Student: The target is a bacterial DUF433 domain-containing protein: MQYQKKYSNIITIEPGKRGGKPCIRGMRITVGDILGWLGAGTSIEEIIDDFPELTREDIQAALLFAADRDNGTLLMAA

The starting design is an 87-residue minibinder: SYRELPEELLEKLGEARRAAAVVLINYLNGIYTPEDTVNLMIALSSFSEDPIAREILAELKRIRKSGKYDHEEIVSIVLRFILEVND

This is the structural model for those sequences.
Amino acid sequence: MQYQKKYSNIITIEPGKRGGKPCIRGMRITVGDILGWLGAGTSIEEIIDDFPELTREDIQAALLFAADRDNGTLLMAA
Amino acid sequence: SYRELPEELLEKLGEARRAAAVVLINYLNGIYTPEDTVNLMIALSSFSEDPIAREILAELKRIRKSGKYDHEEIVSIVLRFILEVND
């Protein structure tokens, strides 16, 4: 019934934007972009330096959202 | 033909522990490299105020600085986050 609301104000999904991929607050930055940067070793501070409109809360939201979605992705990938 | 976490377990974990569990499963299934795993866990650990998470963060940074990504060490550290960090 109730979503986890911790990231619902941050993660947006818009048809026609980035192919419908989840984005940050209507920006063209996707959750996948953030995960890719973090996985490659880009720090949270460096990401924010490059995209000053992002906050630490946005990056945390991307991680938490991706973890929920990856549970389903793991089921399909395996 | 695929690995999955029990839904009941995932629902009982807090958000940070669940995120760590998914990172570990992706790593074990070969989706994440050792480097991906350490870097993602550094980011995740950095959001926690729990003293154990702060210890894990320091250990992960040492691993990254060393450049030596030992499988058993990585699994052990991520499991410690999952089992011991409060969230």

How does it sit on the target?

Tutor: The structures here are computed, so every effect on binding is a prediction rather than a measurement. The binder mainly uses its second and third helices. On helix 2, Glu15 and Arg18 form salt bridges with target Lys6 and Asp68, and Val22 meets target Ala67. On helix 3, Asn39, Leu40 and Ala43 cover the area around target Leu38 and Gly39, while Phe47 rests against a largely nonpolar patch.

Student: What does Ser1Val do?

Tutor: Binder Ser1, in the opening loop, has no stable contact with the target. The edit is predicted to be neutral. Valine finds no partner either, and the starting design remains the parent, the best design so far.

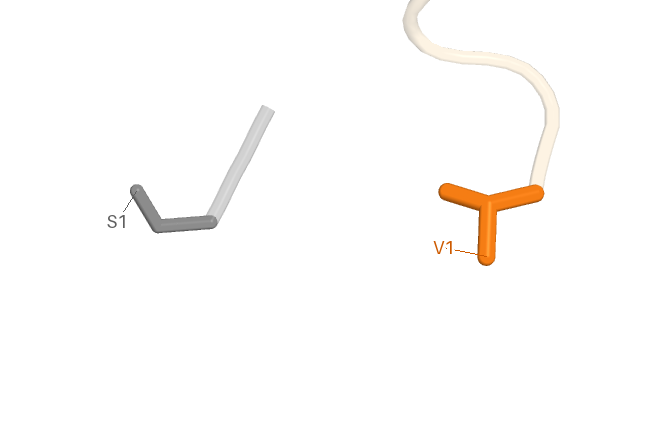
Ser1Val, with the old side chain gray and the new one orange; target residues, blue in other close-ups, are too distant to appear. These views use one predicted model apiece and draw its polar contacts as dashes; a bond that most other predictions lack is treated as absent in the text.

Student: What about Ala19Val?

Tutor: Ala19, on binder helix 2, just grazes target Leu64 and Ala67. This step brings a large predicted gain and becomes the parent. Valine packs against target Leu63, Leu64 and Ala67, and the binder shifts its pose. The extra methyl groups probably fill space against this hydrophobic helix that alanine leaves open.

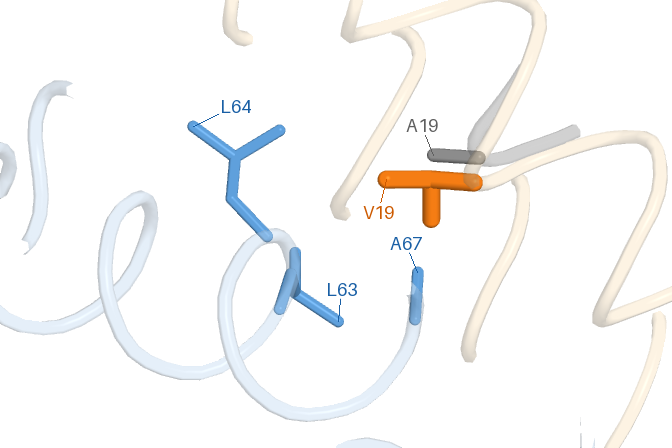
Ala19Val beside target Leu63, Leu64 and Ala67.

Student: And Val22Ile/Asp36Glu?

Tutor: In this parent, Val22 touches target Ala67 and Leu74, and Asp36 on helix 3 touches target Met76. The pair is predicted to be neutral and is not kept. Ile22 meets target Ala67 and Gly72, while Glu36 reaches Gly39 as well as Met76. Both edits preserve the side chain's character, which may be why little changes.

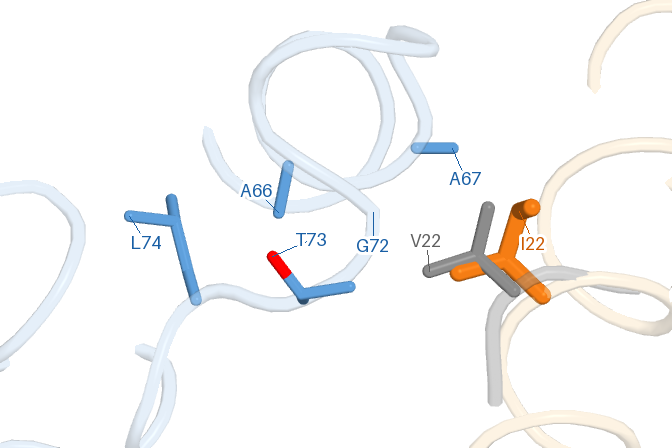
Val22Ile with target Ala67, Gly72 and Leu74.

Student: How does Glu15Ser/Asn26Arg fare?

Tutor: On helix 2, Glu15 lies against target Leu64, and Asn26 brushes target Leu74. The variant is predicted to bind far more weakly, so the parent stays. Its placement is too uncertain to read new contacts, and the loss cannot be assigned to either edit alone.

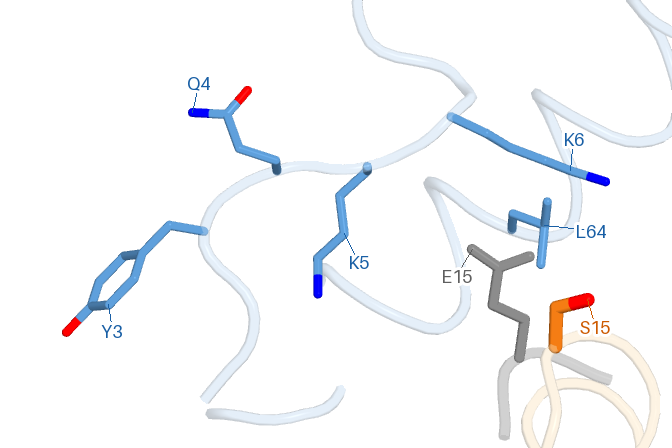
Glu15Ser near target Tyr3, Lys6 and Leu64.

Student: What happens with Leu5Ser/Arg64Thr?

Tutor: Binder Leu5, in the opening loop, lightly touches target Asn71, and binder Arg64, on helix 4, skims target Gly41. The predicted effect is strongly negative, and the pair is dropped. Neither replacement keeps a steady hold on the target, though losing such faint contacts hardly explains so large a change.

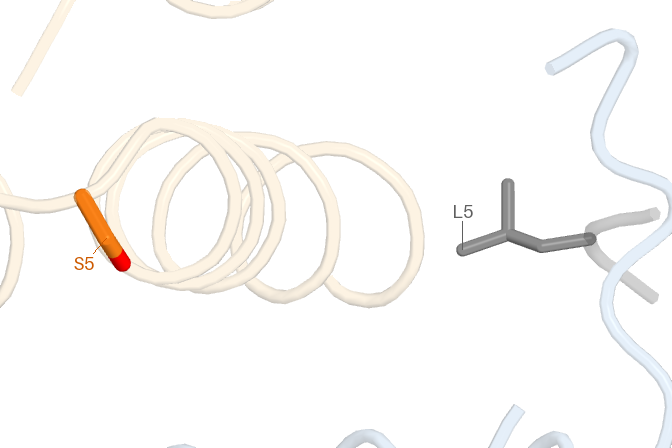
Leu5Ser, with no target residue near enough to draw.

Student: And Arg64Leu by itself?

Tutor: This replaces the same arginine at the edge of target Gly41. It is predicted to weaken binding greatly and is also dropped. No reliable pose emerges. Since both variants lacking Arg64 fare badly, its charge or its role in the binder's fold may matter, but the contacts do not show how.

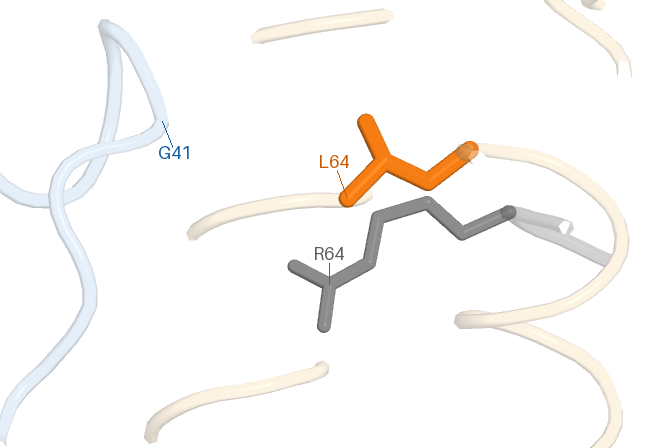
Arg64Leu beside target Gly41.

Student: What comes of Val23Ile/Asp36Gln?

Tutor: Val23 on helix 2 has a glancing contact with target Leu74, and Asp36 sits against target Met76. The step is predicted to be beneficial, and both edits enter the parent. Ile23 has no lasting target contact, while Gln36 stays on Met76. An uncharged amide may suit methionine better than an acid does, but neither edit is tested alone.

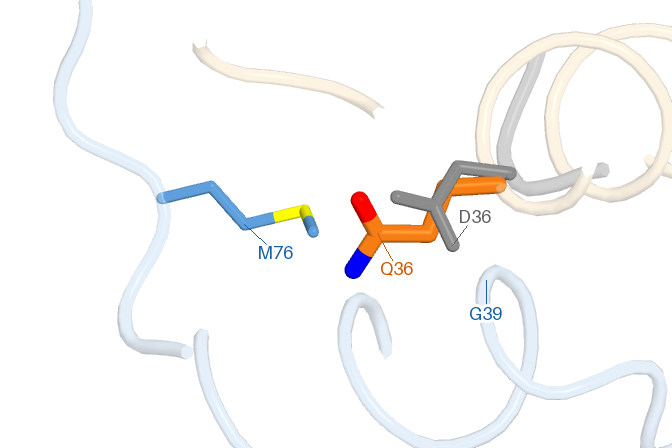
Asp36Gln with target Gly39 and Met76.

Student: What about Phe47Ser?

Tutor: The ring of binder Phe47 nestles among target Ile44, Arg56, Ile59, Gln60 and Leu63. There is a large predicted loss, so phenylalanine stays. Serine touches only Gln60, with a hydrogen bond involving the backbone. That apparently cannot replace burying a broad aromatic ring against nonpolar side chains.

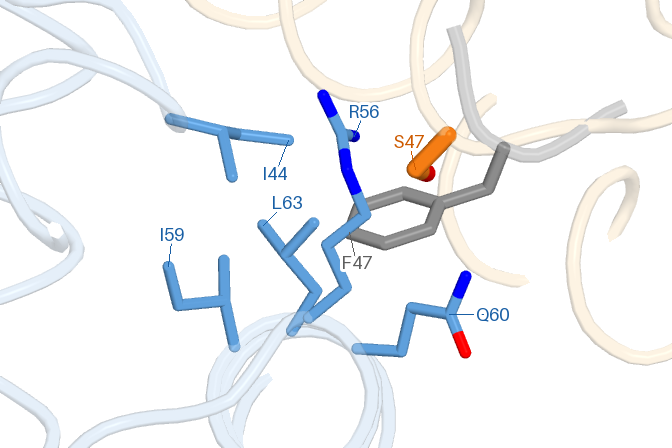
Phe47Ser among target Ile44, Arg56, Ile59, Gln60 and Leu63.

Student: How does Asn39Trp turn out?

Tutor: Binder Asn39 hydrogen-bonds to the backbone of target Gly39 and lies against Gly39 and Gly41. The edit is predicted to be strongly deleterious and is discarded. The variant cannot be placed with confidence. Glycines leave the target's backbone exposed, which plausibly suits a small amide better than a bulky indole.

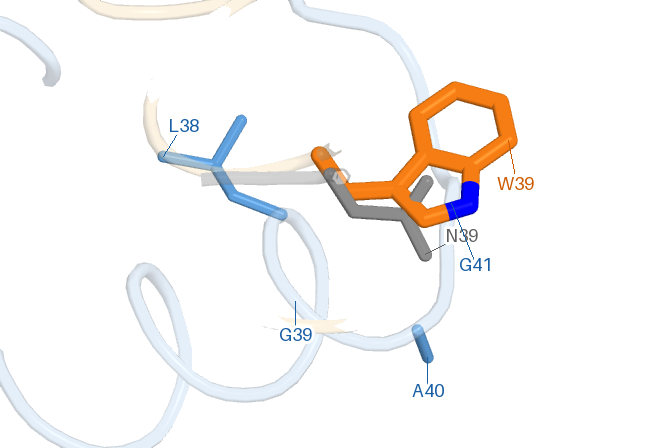
Asn39Trp beside target Leu38, Gly39, Ala40 and Gly41.

Student: And Glu15Leu?

Tutor: In the current parent, Glu15 contacts target Leu64 and forms a salt bridge with target Lys6. Predicted binding is about the same, so the parent stands. Leucine packs against target Tyr3 and Leu64. Elsewhere, binder Glu11 gains a salt bridge to target Arg69, while binder Arg18 loses its bridge to Asp68. These changes may roughly cancel.

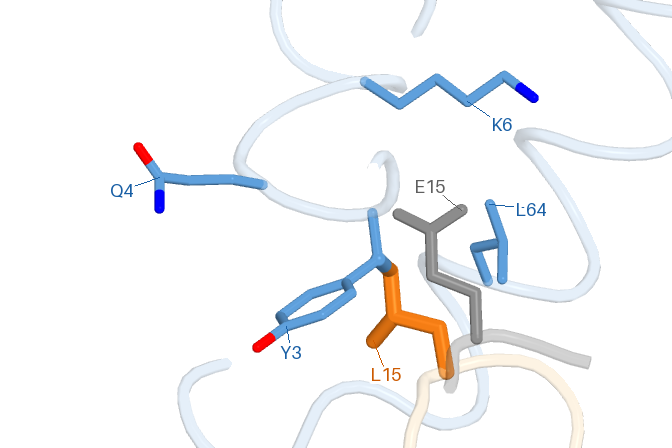
Glu15Leu with target Tyr3, Gln4, Lys6 and Leu64.

Student: What does Glu15Pro do?

Tutor: It replaces the same glutamate on target Lys6 and Leu64. This variant is predicted to bind more tightly and becomes the parent. Proline only grazes Leu64, so contacts do not explain the gain. Its rigid ring might favorably shape this early part of helix 2. With leucine also tolerated, the Lys6 salt bridge appears dispensable.

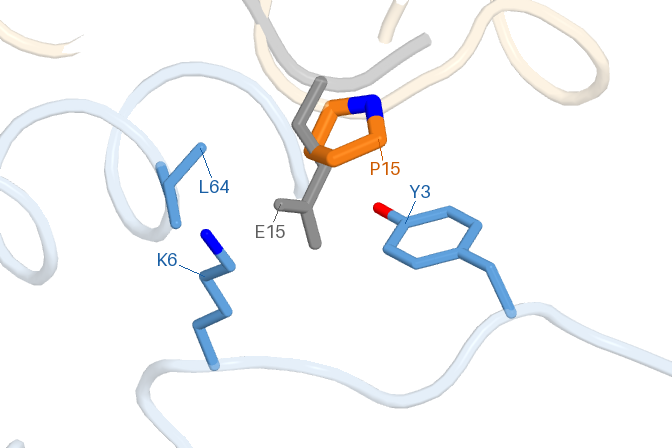
Glu15Pro near target Tyr3, Lys6 and Leu64.

Student: How about Arg18Gly?

Tutor: Binder Arg18 now leans on target Ala67. The predicted effect is negative, and arginine is retained. Glycine scarcely reaches Ala67. Lost packing is a likely cause, and glycine's flexibility may also loosen helix 2.

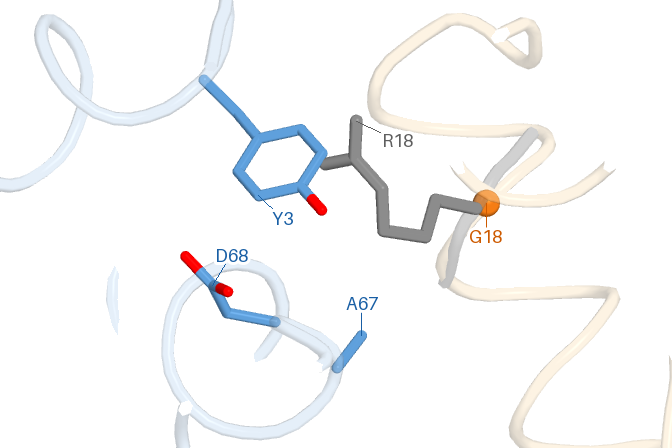
Arg18Gly with target Tyr3, Ala67 and Asp68.

Student: What happens with Asn39Met?

Tutor: Binder Asn39 still sits on target Gly39 and Gly41, with its hydrogen bond to the Gly39 backbone. The predicted loss is large, and the parent is unchanged. Methionine touches both glycines but lacks the hydrogen bond, suggesting that packing alone is not enough here.

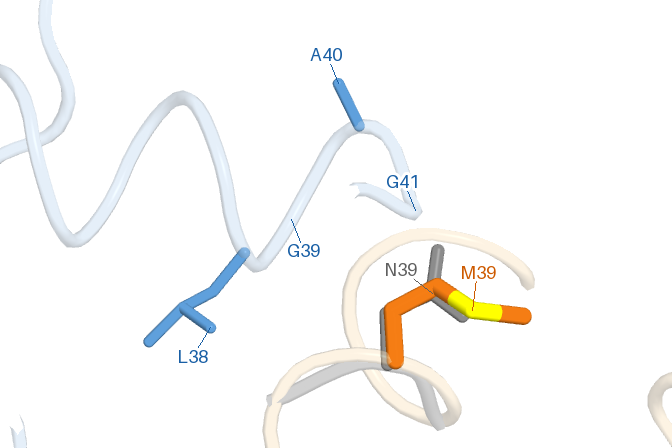
Asn39Met against target Leu38 through Gly41.

Student: And Asn39Gln?

Tutor: This lengthens the side chain bonded to target Gly39 by one carbon, keeping its amide. It is predicted to weaken binding sharply, so asparagine stays. Glutamine also meets both glycines without making the hydrogen bond. Taken together, the replacements suggest that this site needs both the amide and asparagine's shorter reach.

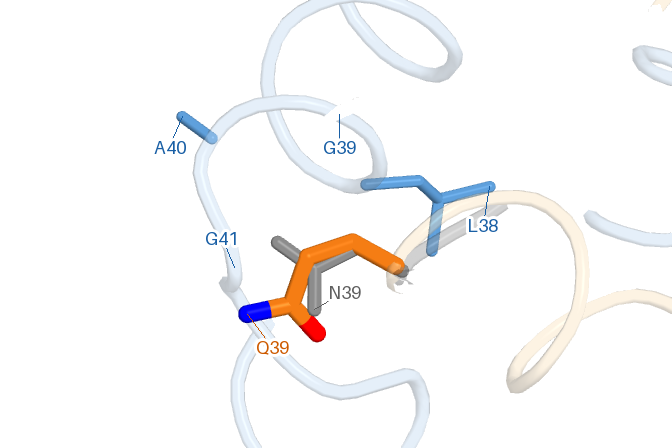
Asn39Gln alongside target Leu38 through Gly41.

Student: What is the effect of Glu35Arg?

Tutor: Glu35, on binder helix 3, makes only marginal contact with target Gly39. The charge reversal is predicted to be neutral and is not carried forward. Arginine's contact is just as faint, so charge here probably matters little.

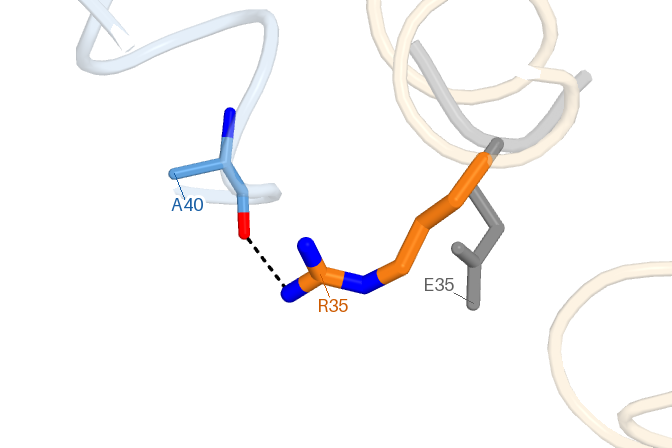
Glu35Arg near target Ala40.

Student: And Val22Ile alone?

Tutor: Binder Val22 rests on target Ala67. There is essentially no predicted change, and valine stays. Isoleucine keeps Ala67 and adds target Gly72, as in the earlier paired step. Valine seems to supply the useful packing already.

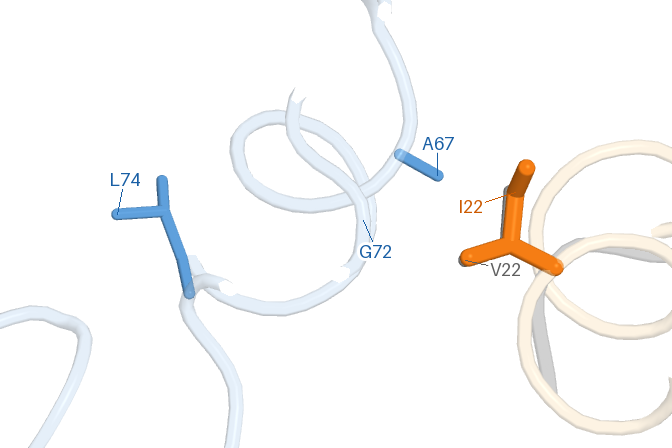
Val22Ile beside target Ala67, Gly72 and Leu74.

Student: Which design comes out best overall?

Tutor: The one carrying Glu15Pro/Ala19Val/Val23Ile/Asp36Gln, which is predicted to bind far more tightly than the start: SYRELPEELLEKLGPARRVAAVILINYLNGIYTPEQTVNLMIALSSFSEDPIAREILAELKRIRKSGKYDHEEIVSIVLRFILEVND

Its interface is modeled with confidence. Alongside the central helix contacts, binder Tyr32 touches target Met76, Gln36 now meets target Ala78, and Ser46 makes a backbone hydrogen bond with target Arg56.

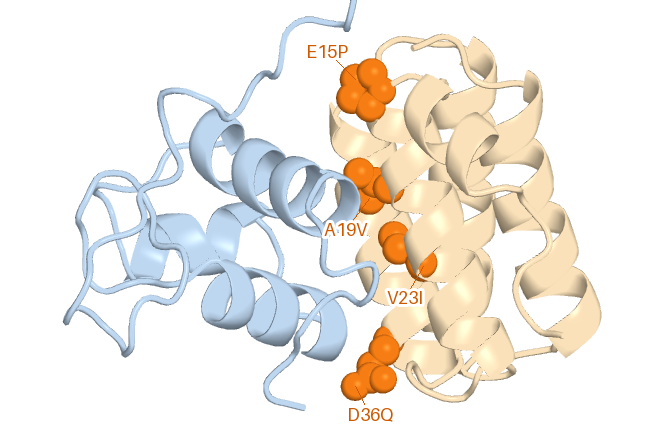
The whole final complex, with the target pale blue, the binder pale orange and side chains that differ from the start as orange spheres.

Student: So what does this target want from a binder?

Tutor: The predictions favor hydrophobic packing paired with a precisely placed hydrogen bond. On the binder, that means valine at 19 against target Leu63, Leu64 and Ala67, a large nonpolar group such as phenylalanine at 47 near target Ile44 and Ile59, and asparagine at 39 to reach the target's Gly39 backbone. They also favor proline at 15, Ile23 together with Gln36, and keeping Arg18 and Arg64, although the reasons are less clear. Position 22 accepts valine or isoleucine, and the edits at 1 and 35 make little difference. They argue against stripping away the side chain at 18, shrinking the one at 47, or putting a longer residue at 39, even one with the same amide.